The target is a response regulator receiver domain-containing protein from Chitinophaga niabensis.

Target sequence: MAQTYTSILIVDDDIDDAEMFQDALHFVDASVRCIFSKDGVAALKLLETSPQENLPDLIVLDMNMPRMNGKQCLQKIKASHKLSDIPVIIYSTSQLEEDVKQTHQMGALNFITKPSKFSDLVTIAKEILEGRCAFPS

Starting minibinder: MSPDAVILALFVEYMRNGRLSEEERARLAEAVEAIRERGIEYPESEVELGRRVRRKAREAERVSGEERERLLDEAEELIEEFERRQ

A model of the two together, with the target as the first chain:
């Protein structure tokens, strides 16, 4: 399968991190639609008000955000009958095994530590878009 | 040329042309595979190079003509200077 995701919502309060990730995704595949939300409250409002056919097919979700952190947002997404089937990747500066385990138990598709290099992010973006970025069994 | 520098150079070409050729896509795939084999690295100088290149590319999106080409050429010069110092 050459293409897994075509519409991705990026939820991150750090505009530089969000733009870097969007750049990497578009560089790998310019046809992918990227949507940006700066916090979890805004992201949930967008998702809840969107028609089913307009929902993203992947959510990339930062952990550390004001008002509603990534764990809270993930919990609300997975508790929603409308939204629970959308895969969520946690995208965080954290390297704590506890954060990885908790978010996996909450239903996240994967946990990705934010790289500092654009070339590493392009590599990660390619794996995501090829459908090879899920927790190993 | 490091796989990191190859990827940045291809990103500049992508920003210039709006797409990559089939040959450039193959080069990207090779560079990505090299990074997969190496694993994630955190050299401080390459982090700064990536930020500078991306900043120039974003500035180029806001301008046109000769100024846009100049900014993209400057991004390429940053990559070339970095490779010479290796």

All structures and binding outcomes here come from computer prediction, not from measurement.

## Candidate 1

The binder swaps D4->S and I40->Y together come out ahead in the prediction. The starting design has no reliable placement on the target. Now S4, in helix 1, hydrogen-bonds to target K117 and S119, while Y40, in a loop, rests against target D120. Either swap could be responsible. This candidate becomes the template, the best design so far, on which further swaps are made.

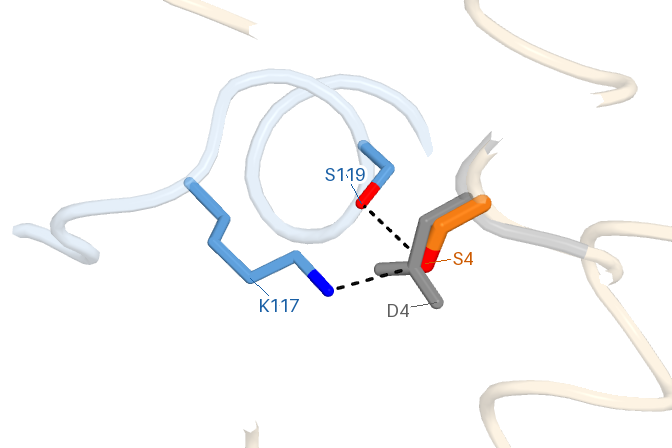
D4->S near target K117 and S119, with the old side chain gray, the new one orange and target residues blue. The close-ups each come from a single predicted structure, whose polar contacts are dashed; the text goes by what most predictions agree on, which may be fewer bonds.

## Candidate 2

E41->G gives a better predicted binder and is kept. The loop glutamate had no lasting contact, and glycine only grazes target D120, but binder I35 now meets target S119 and T123. Removing a negative charge near D120, or loosening the loop, may let helix 2 settle.

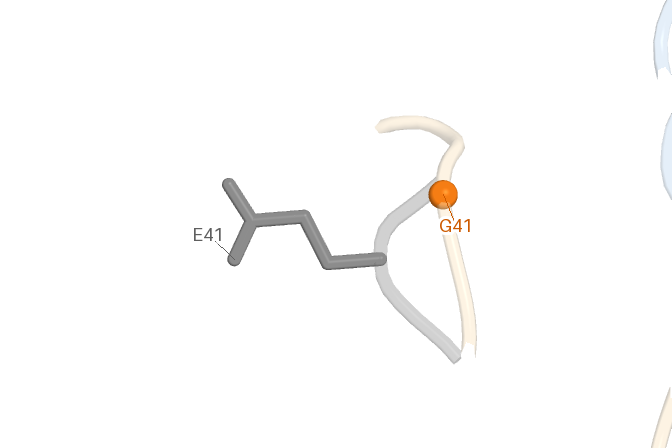
E41->G, with no target residue near enough to be drawn.

## Candidate 3

With S4->T and I7->V, the design falls far behind in the prediction. These helix 1 positions supplied hydrogen bonds to target K117 and S119 and packing against S119 and V122. The model can no longer place the binder confidently, so even these conservative swaps are costly together.

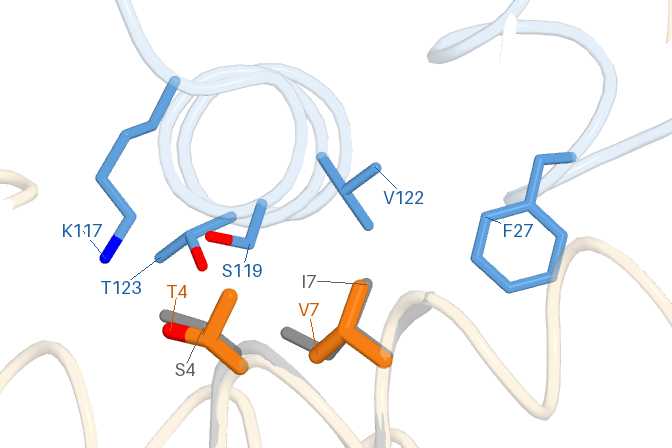
I7->V and S4->T laid onto the earlier pose, with target F27, K117, S119, V122 and T123.

## Candidate 4

L20->I with R58->Y makes a much poorer predicted binder. Loop residue L20 lay against target F27. R58, in helix 3, formed a salt bridge with target D23 and hydrogen-bonded to the E19 backbone. Tyrosine cannot offer that positive charge, but with no dependable pose and paired swaps, the cause stays open.

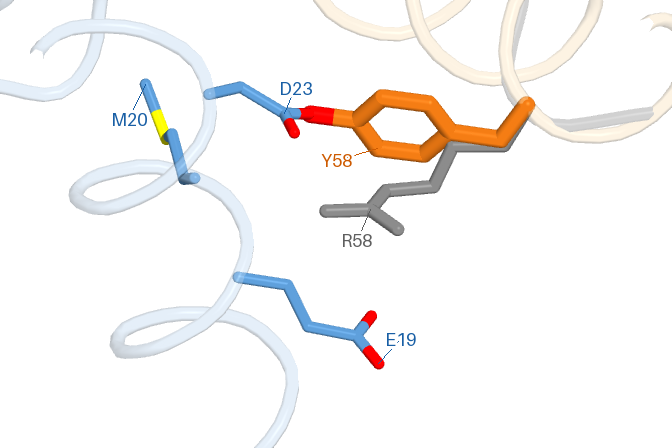
R58->Y laid onto the earlier pose, with target E19, M20 and D23.

## Candidate 5

P43->N moves far ahead in the prediction and joins the template. The loop proline had no stable contact, and asparagine merely brushes target K117, while binder R36 gains packing on target T123. These modest changes hardly explain the gain. Perhaps removing proline's rigid ring lets the loop position the neighboring helices better.

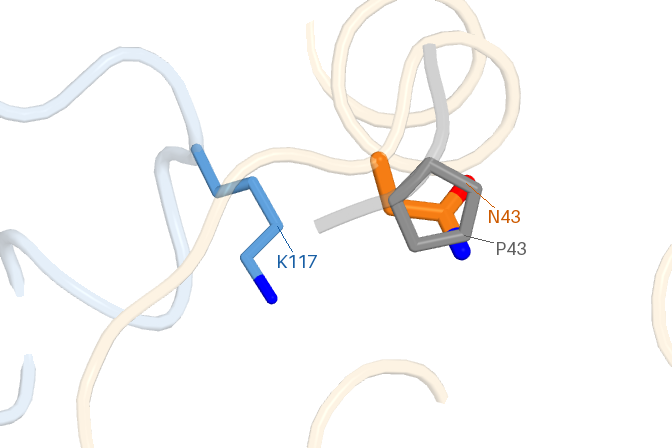
P43->N beside target K117.

## Candidate 6

Y42->P is a far poorer predicted binder. Tyrosine sat against target S116, whereas proline lies by target D29 in a different binding pose. Losing the aromatic ring, stiffening the loop, or both may undo the earlier arrangement.

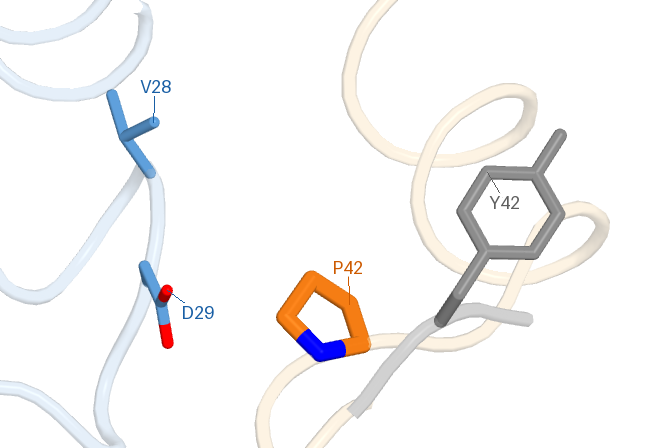
Y42->P near target V28 and D29, with the old binder laid onto the new pose.

## Candidate 7

Combining F11->Y, L20->I, L28->E and G41->Y leaves the design well behind in the prediction, without a trustworthy pose. Binder F11, L20 and L28 all touched target F27, and the backbone of G41 hydrogen-bonded to target K117 and D120. Polar groups may disturb the greasy cluster around F27, and tyrosine may crowd the loop, but these effects cannot be separated.

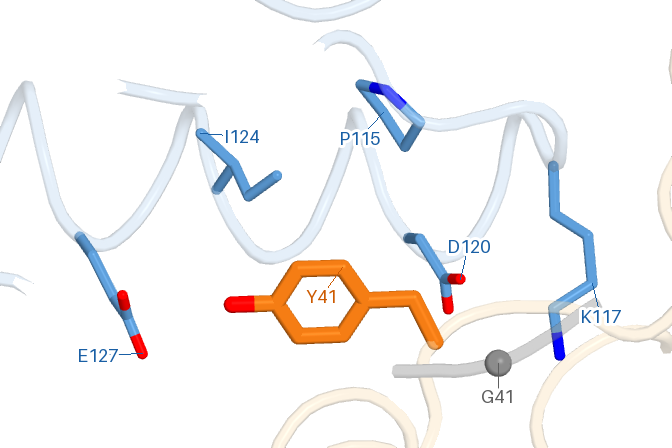
G41->Y laid onto the earlier pose, with target P115, K117, D120, I124 and E127.

## Candidate 8

Predicted binding is much poorer with R25->I and I35->Y, both in helix 2. R25 hydrogen-bonded to the backbone of target F27 and V28, which an isoleucine side chain cannot do. I35 fitted against target S119 and T123, where tyrosine may be too bulky. The binder's placement becomes uncertain, leaving both explanations untested.

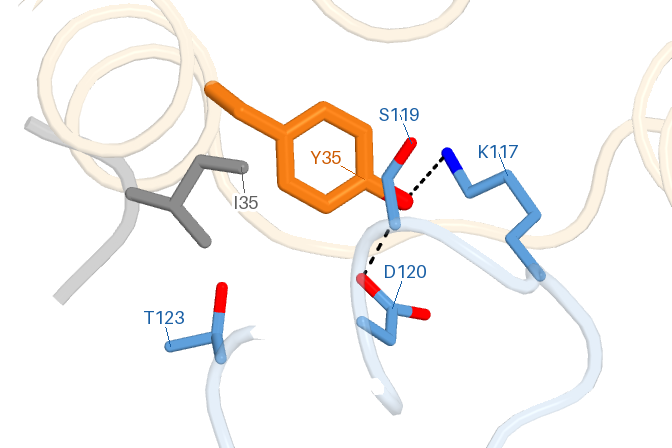
I35->Y with target K117, S119, D120 and T123.

## Candidate 9

S4->D, V32->I, Y40->R and S45->E come out ahead in the prediction, and all enter the template. The restored D4 keeps the hydrogen bond to target S119 and forms a salt bridge with K117, though it sits near the like-charged D120. The larger I32 adds target V122 to its contacts with T123 and K126.

R40 gives up target T123, retains D120 and I124, and reaches P115 and the T113 backbone. Position 45 makes no persistent contact either way, and binder G41 loses its hydrogen bond to D120. No single swap can claim the gain.

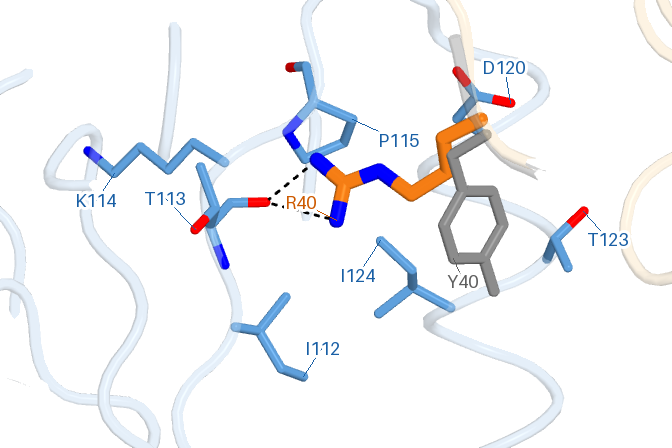
Y40->R among target I112, T113, K114, P115, D120, T123 and I124.

## Candidate 10

L10->I, Y14->L, R40->Y and R54->I yield a poorer predicted binder. Positions 10 and 14 still touch target F27, but L14 lacks tyrosine's packing and backbone hydrogen bond with target H26. I54 keeps target M20 and F118 but loses the salt bridge to D23, and binder F11 also leaves D23. Y40 drops the T113 hydrogen bond, while binder R38 and G41 gain links to target D120. The lost polar contacts plausibly outweigh these gains.

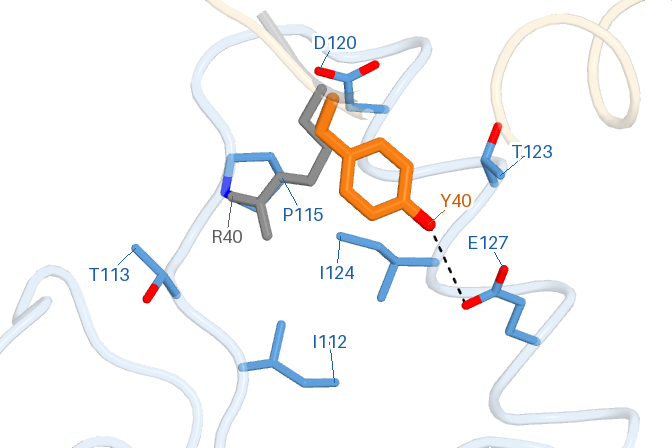
R40->Y among target I112, T113, P115, D120, T123, I124 and E127.

## Candidate 11

I7->L with I35->V draws roughly level in the prediction, so the template stays. L7 adds target F27 and F118 to its neighbors, and V35 touches target T123 as well as S119. Both positions accept these similar aliphatic side chains, but extra contacts need not improve predicted binding.

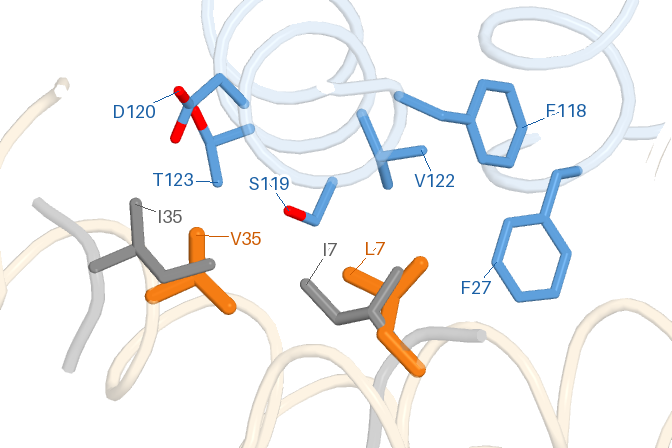
I7->L and I35->V with target F27, F118, S119, D120, V122 and T123.

## Candidate 12

R36->L and R40->Y leave predicted binding about the same and are not kept. L36 packs against target T123 and E127, losing the salt bridges to E127 and E130 but also the unfavorable closeness to target R132. Y40 behaves as in candidate 10, again with binder R38 and G41 engaging target D120. Neither arginine appears essential, which suggests that the other swaps in candidate 10 caused its decline.

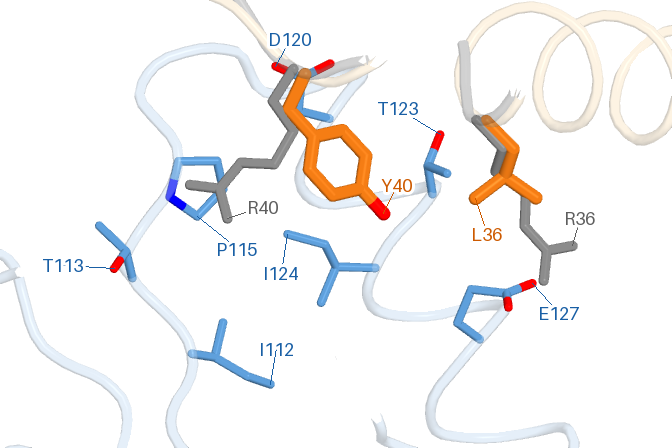
R40->Y and R36->L with target I112, T113, P115, D120, T123, I124 and E127.

## Candidate 13

L28->P lands far behind in the prediction. Proline still touches target F27, and binder I7 gains F27 and F118, but binder Y14 loses its hold on target H26 and F27. Proline lacks the backbone hydrogen a helix needs, so it may distort helix 2 and shift helix 1 beside it.

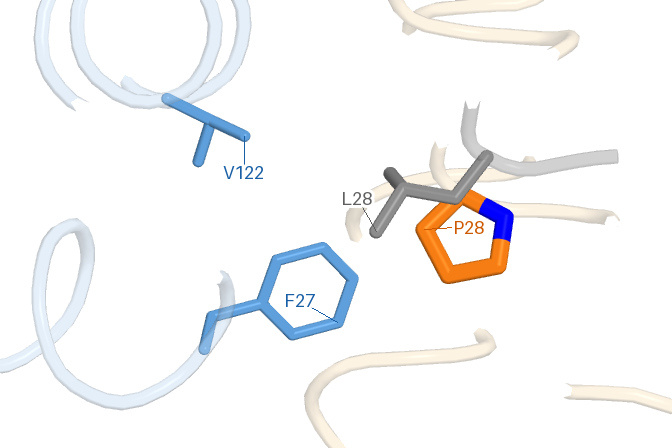
L28->P near target F27 and V122.

## Candidate 14

The pair I7->Y and R36->M is a much poorer predicted binder, with no settled pose. I7 nestled against target S119 and V122, and R36 paired with target E127 and E130. Since candidate 12 tolerated an uncharged residue at 36, crowding by Y7 is the likelier cause, though it is not tested alone.

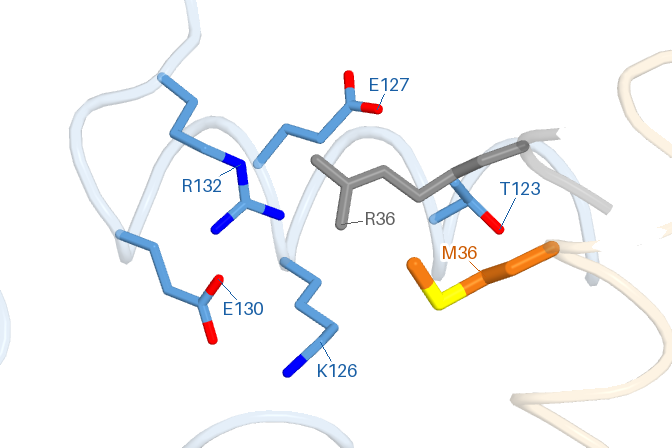
R36->M with target T123, K126, E127, E130 and R132.

## Candidate 15

R54->H is neither ahead nor behind in the prediction, and the template is unchanged. Histidine in helix 3 replaces the salt bridge to target D23 with a hydrogen bond, keeps M20, and trades F118 for E19. A polar partner for D23 may be enough here, something the isoleucine of candidate 10 could not provide.

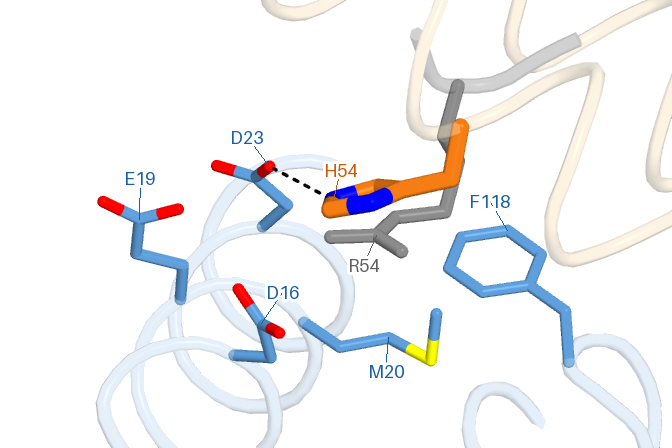
R54->H with target D16, E19, M20, D23 and F118.

## Candidate 16

L20->E comes out far behind in the prediction, and the binder loses its well-defined placement. Leucine covered target F27, where a charged carboxylate is a poor match. Both candidates containing L20->I also fell far behind, so leucine's shape may matter too, although those carried other swaps.

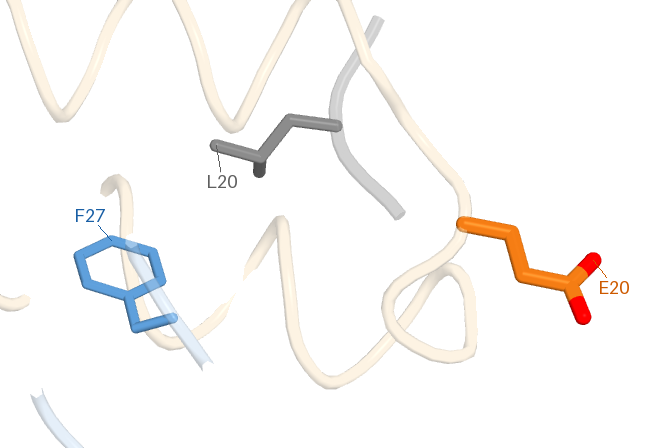
L20->E laid onto the earlier pose, beside target F27.

## What the predictions favor

The best design is candidate 9, a far better predicted binder than the start, with a confidently modelled interface. Its net swaps are V32->I, I40->R, E41->G, P43->N and S45->E.

Final sequence: MSPDAVILALFVEYMRNGRLSEEERARLAEAIEAIRERGRGYNEEEVELGRRVRRKAREAERVSGEERERLLDEAEELIEEFERRQ

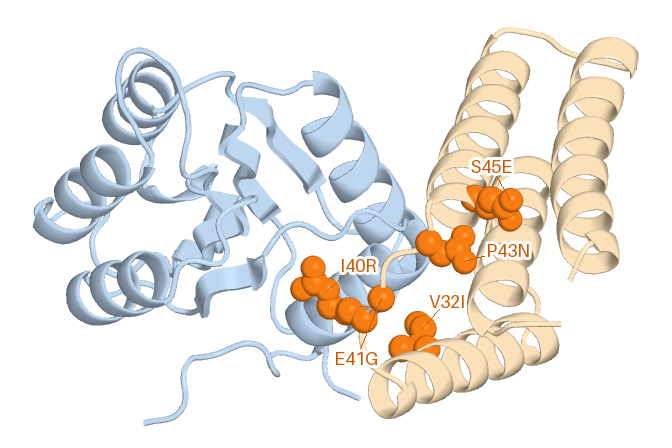
The final complex, with the target pale blue, the binder pale orange and side chains that differ from the start as orange spheres.

The predictions favor a hydrophobic cluster around target F27, built from binder L10, F11, Y14, L20 and L28, with Y14 also hydrogen-bonding to the target H26 backbone. Along target S119, V122 and T123, they favor medium aliphatic side chains at binder positions 7, 32 and 35.

Polar partners complete the modelled interface. Binder D4 and E46 pair with target K117, while R58 and either arginine or histidine at 54 engage target D23. The loop does best with Y42 against target S116, glycine at 41 and asparagine at 43. Positions 36 and 40 appear more forgiving.

The clearest things to avoid are a negative charge at binder position 20 and proline at 28 or 42. Tyrosine at 7 or 35 and the loss of R58 also look unfavorable in the predictions, though each is seen only alongside another swap.